# Nanobody mutants against a Methanothrix PepSY protein

The target was a PepSY domain-containing protein from Methanothrix.

Target sequence: MDAKGAAMAAKKYFQDTKSIIKFIFETISVKRDGDNWEVICLVQDLFEDAGKEFKVIVDSEGAILDVERLSQIPC

Starting nanobody, numbered sequentially along the chain: QVQLVESGGGLVQAGGSLRLSCAASGRTDGILVMGWYRQAPGKQRELVAAIFNSGSTDYGDFVKGRFTISRGNAKNTVYLQMNSLSVEDTAVYYCAAQVRQPLPYSPAGFYYKTYWGQGTQVTVSS

A model of the two together, with the target as the first chain:
Amino acid sequence: MDAKGAAMAAKKYFQDTKSIIKFIFETISVKRDGDNWEVICLVQDLFEDAGKEFKVIVDSEGAILDVERLSQIPC
Amino acid sequence: QVQLVESGGGLVQAGGSLRLSCAASGRTDGILVMGWYRQAPGKQRELVAAIFNSGSTDYGDFVKGRFTISRGNAKNTVYLQMNSLSVEDTAVYYCAAQVRQPLPYSPAGFYYKTYWGQGTQVTVSS
């Protein structure tokens, strides 16, 4: 799996979790974390002024290992 | 700096149709998505329709195929065709646009700022 694949896996997680709520997904960074990927991303509901920053750990097969909410953007 | 101007609201009989327009001006090159929200007295705002730069659209569940959002030739104008209107559709309809902004602490990252129009009243009489 590459960095683009890891970002898409994180996006899919939020699509599946937020099935009723429409949102914008933006990738902030993608870094290798051993055999895994660390994805930092913004998830912002349509037409809201604030988004949420998340750290998502994705394994080599695209499975989501961890999801941590970091901050609200903008604070 | 994006300004949004709505038009096309008014009074219509149940079963009728209206077409709303929204024109964006100013710094429009960063607009990702435009759309419509509505708010009736005593109710929360609810998404009516959104159209992305890609042409992808989303609708609120209550729309049930009655409304269609589209973009004009000048891409900074969106239209909402509203058919089969009922009294439950009476509300103030707001145009909205989300514009990409750099993150204050990470210039490589982005978030989206929402701009709103002043609203246009739609009143459906029985």

All structures and binding effects described here were computed, not measured.

## The three binding loops

The first mutant changed binder leucine 32 to aspartate in CDR1 and phenylalanine 110 to tyrosine in CDR3. The starting design could not be placed reliably on the target, so neither residue had known contacts. The pair likely disfavored complex formation, and the start remained the parent. The mutant could not be placed either, which left the cause open, although both mutations made hydrophobic side chains more polar.

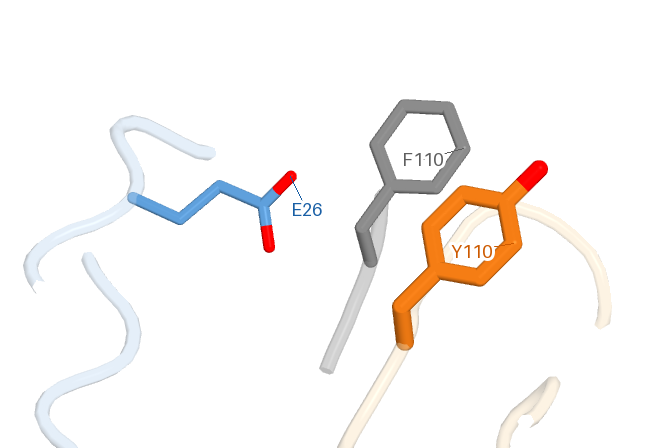
Phenylalanine 110 to tyrosine near target Glu26, with the old side chain in gray, the new one in orange and the target in blue. These views use one predicted model apiece and draw its polar contacts as dashes; a bond that most other predictions lack is treated as absent in the text.

Next came leucine 32 to phenylalanine with alanine 50 to serine in CDR2, again without earlier contacts to go on. Against the parent, its predicted binding was judged better, and both mutations were carried forward. The binder now had a defined position, with Phe32 against target Ile24 and Ser50 against target Phe47. An aromatic ring plausibly gave the isoleucine a broader nonpolar partner, but this mutant alone could not separate the two mutations.

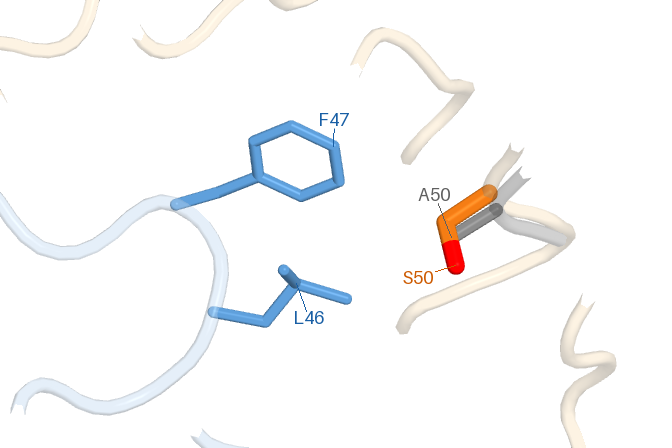
Alanine 50 to serine, with target Leu46 and Phe47.

In CDR3, leucine 103 to phenylalanine was paired with tyrosine 111 to leucine. Leu103 had rested on target Ile28 and Ile73, and Tyr111 on target Ile73 and Pro74. My read of the prediction was a probable loss in affinity, so the parent stayed. No dependable complex emerged. Both replacements were hydrophobic, which suggested that shape mattered on this patch as well as greasiness.

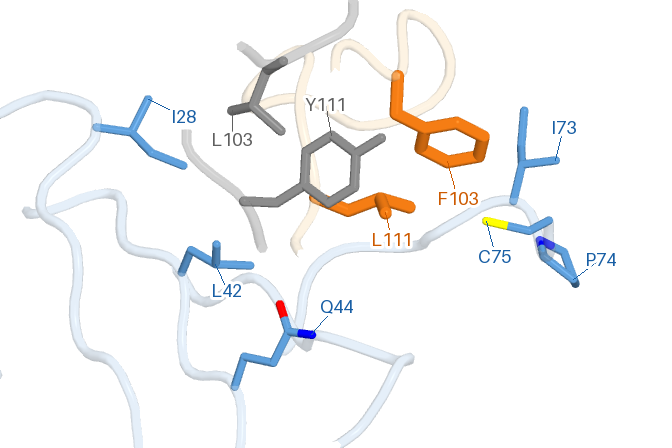
Tyrosine 111 to leucine and leucine 103 to phenylalanine, with target residues including Ile28, Ile73 and Pro74.

Aspartate 58 to glutamate in CDR2 came with tyrosine 111 to tryptophan. Asp58 had formed a salt bridge with target Lys22, while Tyr111 lay on target Ile73 and Pro74. With these introduced, the predicted affinity rose, and the mutant became the parent. Both new residues kept the same partners, though binder Thr114 lost a hydrogen bond to the backbone of target Glu48. The longer acid may have reached the lysine more comfortably, or the indole may have covered more nonpolar surface.

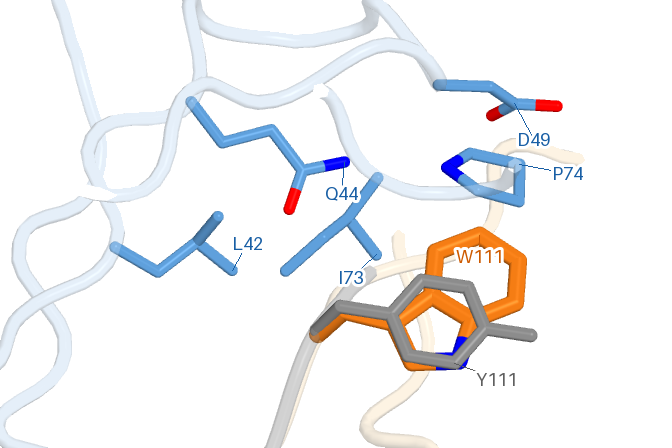
Tyrosine 111 to tryptophan, with target Leu42, Gln44, Asp49, Ile73 and Pro74.

Valine 33 to alanine and leucine 103 to alanine shortened side chains in separate loops. Val33, in CDR1, had touched target Leu46 and Phe47, and Leu103 had touched target Ile28 and Ile73. The combination likely disfavored complex formation strongly and was dropped. The binder no longer settled into a credible position. Lost hydrophobic packing was a reasonable explanation, though the two sites need not have contributed equally.

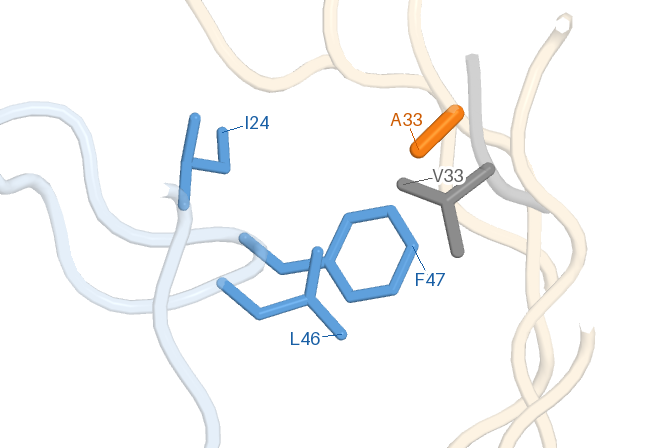
Valine 33 to alanine, with target Ile24, Leu46 and Phe47.

Methionine 34 to isoleucine in CDR1 was combined with phenylalanine 110 to methionine. Met34 had only grazed target Phe47, and Phe110 had lain against target Glu26. Compared with the parent, its modelled binding was judged worse, and it was set aside. Each new residue touched what the old one had, but framework Trp116 came away from target Phe47. A branched residue at 34 might have nudged its neighbors, or methionine might have packed less well than a flat ring.

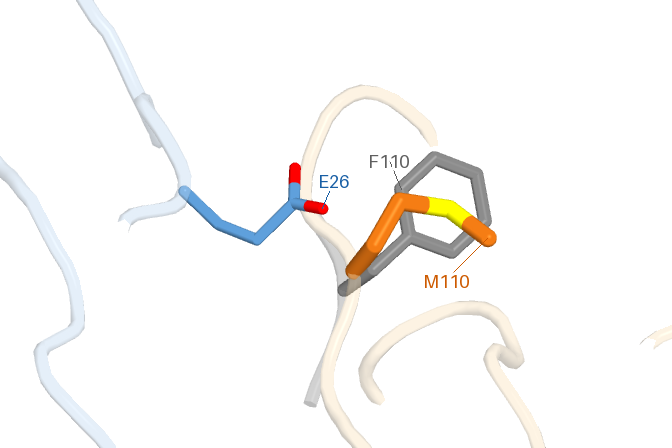
Phenylalanine 110 to methionine, with target Glu26.

## The polar contacts of CDR3

Another mutant took tyrosine 105 to arginine and tyrosine 112 to asparagine. Tyr105 had hydrogen-bonded to target Glu53 and touched Ile73. Tyr112 had lain across target Ile24 and Gln44, hydrogen-bonding to Glu26 and, through its own backbone, to Gln44. I read the prediction as a probable large loss in affinity, and the parent stood. The new contacts could not be determined. Asparagine was probably too short to combine packing and hydrogen bonding as Tyr112 had, although Arg105 could also have contributed.

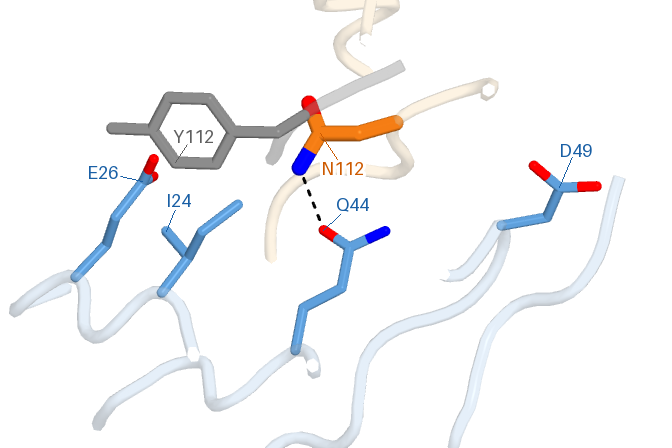
Tyrosine 112 to asparagine, with target Ile24, Glu26, Gln44 and Asp49.

Glutamine 98 to methionine accompanied tyrosine 112 to glutamine. Gln98 had leaned on target Phe47 and hydrogen-bonded to the backbone of Phe47 and Glu48, while Tyr112 spanned target Ile24, Glu26 and Gln44. With both introduced, the computed affinity fell sharply, and neither was kept. There was no trustworthy complex to inspect. Methionine lacked the amide that had held the target's backbone, and glutamine lacked the ring, so either could have been responsible.

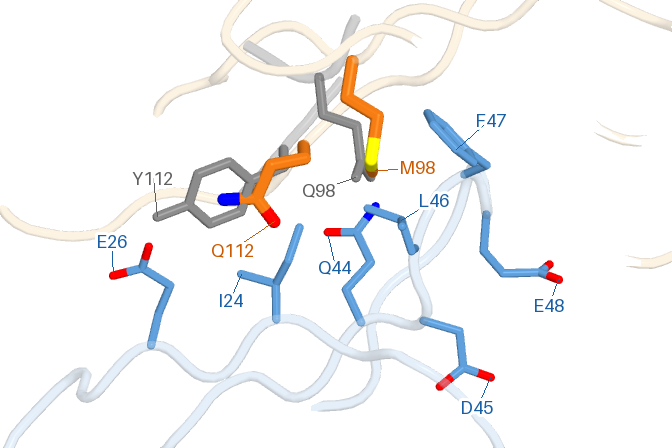
Glutamine 98 to methionine and tyrosine 112 to glutamine, with target Ile24, Glu26 and Gln44 through Glu48.

Leucine 103 to tryptophan was then tried with tyrosine 112 to serine. The leucine had met target Ile28 and Ile73, and the tyrosine target Ile24, Glu26 and Gln44. Together the mutations likely made complex formation much less favorable, leaving the parent in place. The binding geometry became uncertain. Serine would have left most of the tyrosine's space empty, and tryptophan may have crowded the isoleucines.

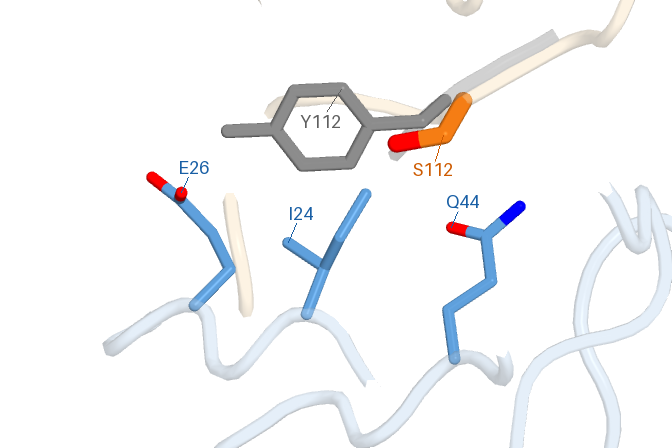
Tyrosine 112 to serine, with the mutant laid onto the parent's pose beside target Ile24, Glu26 and Gln44.

Glutamate 58 to tyrosine went with threonine 114 to glutamate. Glu58 had paired with target Lys22, and Thr114 in CDR3 had touched target Phe47 and hydrogen-bonded to Asp49. Set against the parent, its predicted binding was judged far worse, and it was discarded. Without a reliable model I could only argue from charge: tyrosine gave up the salt bridge, and Glu114 would have brought an acid near target Glu48 and Asp49.

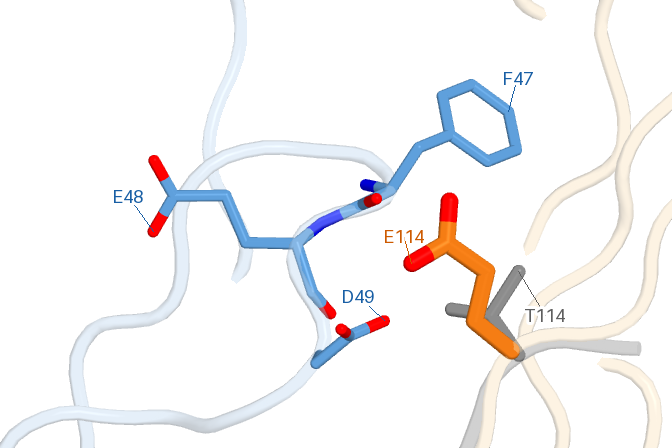
Threonine 114 to glutamate, with target Phe47, Glu48 and Asp49.

Arginine 100 to tyrosine and leucine 103 to aspartate both lay in CDR3. Arg100 had made a salt bridge with target Glu26, and Leu103 had covered target Ile28 and Ile73. My reading was that predicted affinity probably dropped a long way, so the parent was retained. This mutant found no convincing placement. Removing a positive charge and adding a negative one presumably suited this acidic and hydrophobic surface poorly.

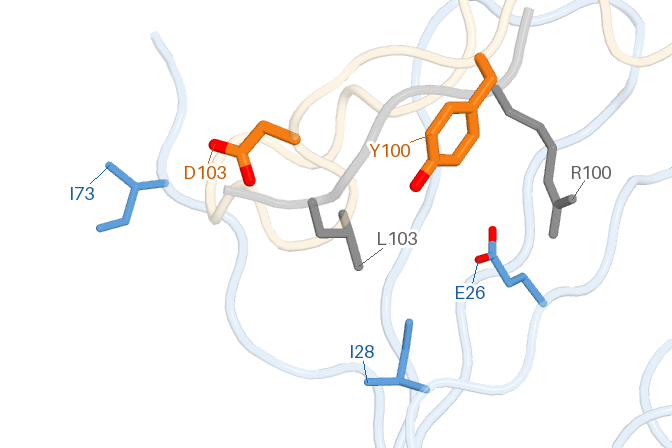
Leucine 103 to aspartate and arginine 100 to tyrosine, with target Glu26, Ile28 and Ile73.

## Around target Phe47

Serine 50 to alanine, on its own, restored the starting residue at a position touching target Phe47. With it introduced, the predicted affinity rose, and this became the parent. Ala50 still met Phe47. Framework Leu47 now reached target Lys22, Gln98 reached target Leu46, and Thr114 traded its hydrogen bonds with target Asp49 for bonding to the Glu48 backbone. Tyr112 lost its packing against target Gln44. A methyl group probably suited the phenyl ring better than a hydroxyl did, which also implied that Phe32 had driven the earlier paired gain.

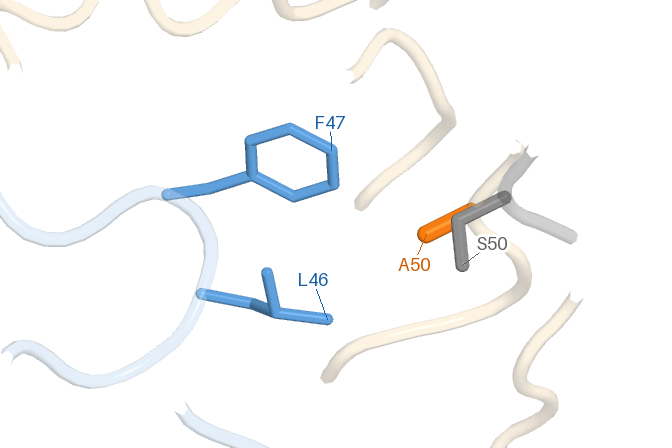
Serine 50 to alanine, with target Leu46 and Phe47.

Alanine 50 to tryptophan followed, with phenylalanine 110 to arginine. Ala50 had sat against target Phe47, and Phe110 against target Glu26. These mutations likely disfavored complex formation heavily and were not adopted. No new contacts could be assigned with confidence. Tryptophan may have filled the space Phe47 needed, and any attraction between Arg110 and Glu26 was apparently too little to rescue the pair.

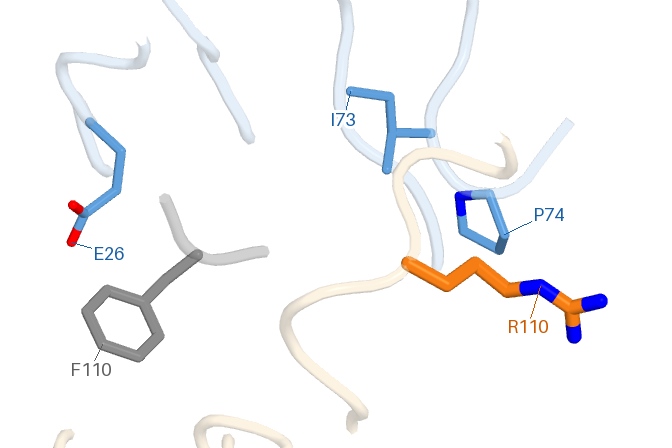
Phenylalanine 110 to arginine, with the mutant laid onto the parent's pose beside target Glu26, Ile73 and Pro74.

Alanine 96 to tyrosine, at the base of CDR3, was joined by tyrosine 112 to leucine. Ala96 had touched target Phe47, and Tyr112 had engaged target Ile24, Glu26 and Gln44. Relative to the parent, its computed binding was judged far worse, and it went no further. Tyr96 still touched Phe47, but Leu112 kept only the backbone hydrogen bond to Gln44. Binder Val33 also left target Leu46 and Phe47, and binder Leu47 left target Lys22. Bulk at 96 may have wedged the surfaces apart, compounding the loss of the ring and hydroxyl at 112.

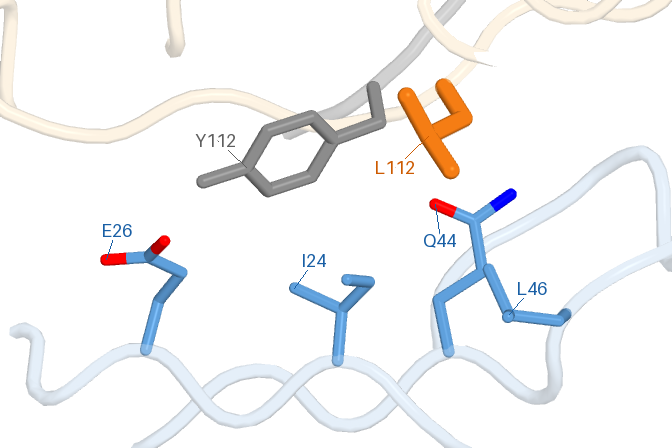
Tyrosine 112 to leucine, with target Ile24, Glu26, Gln44 and Leu46.

Alanine 50 to valine was tested with alanine 97 to tryptophan in CDR3. Ala50 had contacted target Phe47, which Ala97 merely brushed. I took the prediction to mean a probable steep loss in affinity, and the parent was unchanged. Val50 touched both target Leu46 and Phe47, while Trp97 still hardly reached Phe47. Binder Leu47 lost target Lys22, and Tyr105 lost its hydrogen bond to target Glu53. The local contacts did not explain so large an effect, though the added bulk might have shifted the loops.

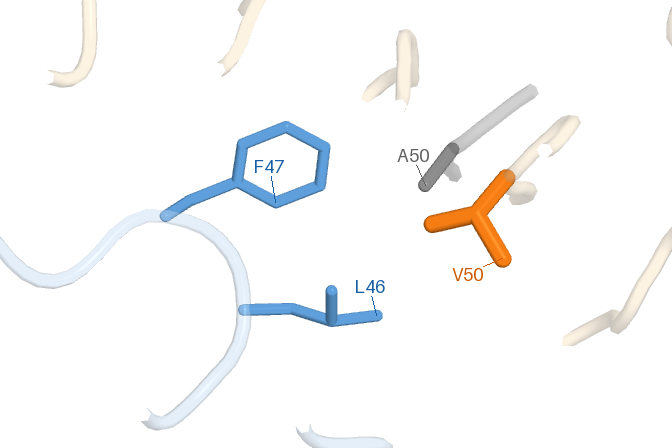
Alanine 50 to valine, with target Leu46 and Phe47.

## The middle of CDR3

Leucine 103 to alanine was combined with proline 107 to isoleucine. Leu103 had rested on target Ile28 and Ile73, whereas Pro107 had no consistent partner. With these in place, the modelled affinity rose, and both were kept. Ala103 only skimmed Ile73, but Ile107 lay against target Glu53 and Leu70 and hydrogen-bonded to Glu53 through its backbone. Binder Ser106 and Ala108 picked up target Ile73 and Ile28, respectively, and Gln98 gained a hydrogen bond to the backbone of target Asp45. Tyr105 and Thr114 lost their hydrogen bonds to target Glu53 and Glu48, respectively.

Replacing proline freed a backbone amide and probably let the loop resettle over the surface Leu103 had covered. The tolerance of Ala103 here also pointed to Val33 as the costly loss in the double alanine mutant, unless Ile107 was compensating.

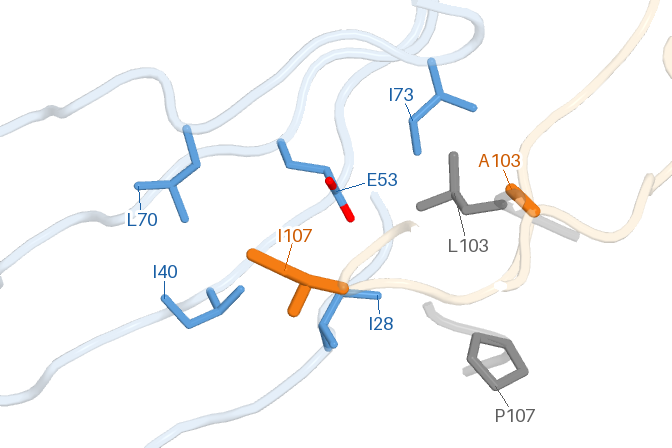
Proline 107 to isoleucine and leucine 103 to alanine, with the old binder laid onto the new pose beside target Ile28, Ile40, Glu53, Leu70 and Ile73.

## The whole interface

That mutant was the best overall, with a confidently modelled interface and far better predicted binding than the start. It differed from the start by Phe32, Glu58, Ala103, Ile107 and Trp111.

Final sequence: QVQLVESGGGLVQAGGSLRLSCAASGRTDGIFVMGWYRQAPGKQRELVAAIFNSGSTEYGDFVKGRFTISRGNAKNTVYLQMNSLSVEDTAVYYCAAQVRQPAPYSIAGFWYKTYWGQGTQVTVSS

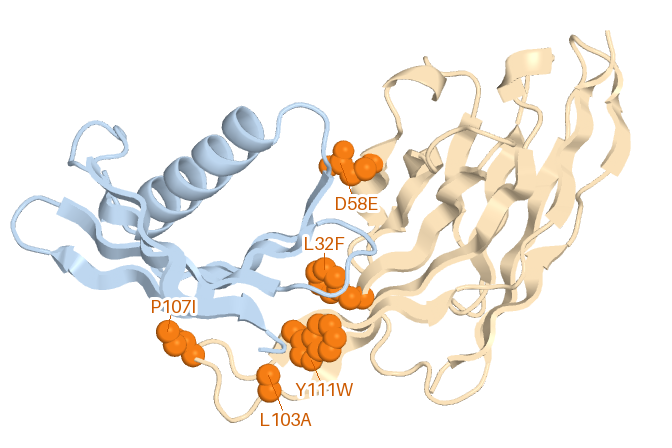
The final complex, with the target in pale blue, the binder in pale orange and the side chains that differ from the start as orange spheres.

The predictions favored a largely nonpolar cradle for target Phe47, built from binder Val33, Tyr37, Leu47, Ala50, Ala96, Thr114 and Trp116, with Gln98 hydrogen-bonding to the adjacent target backbone. Along the target's strands they favored aromatic binder residues: Phe32 on Ile24, Phe110 over Glu26, Ile28 and Leu42, Trp111 on Ile73 and neighboring Pro74, and Tyr112 linking Ile24, Glu26 and Gln44. Every mutant that replaced Tyr112 was predicted to bind far worse, although each carried a second mutation.

Around that core, the favored design matched charges, pairing binder Glu58 with target Lys22, binder Arg45 with target Glu48, and binder Lys113 with target Asp49. It also offered target Leu70 and Glu53 a hydrophobic residue with a free backbone amide at 107. As far as paired mutations could show, the predictions favored keeping binder positions 50, 96 and 97 small, and avoiding acids at 32, 103 and 114, a shorter side chain at 33, loss of the amide at 98, and loss of the rings at 110 through 112.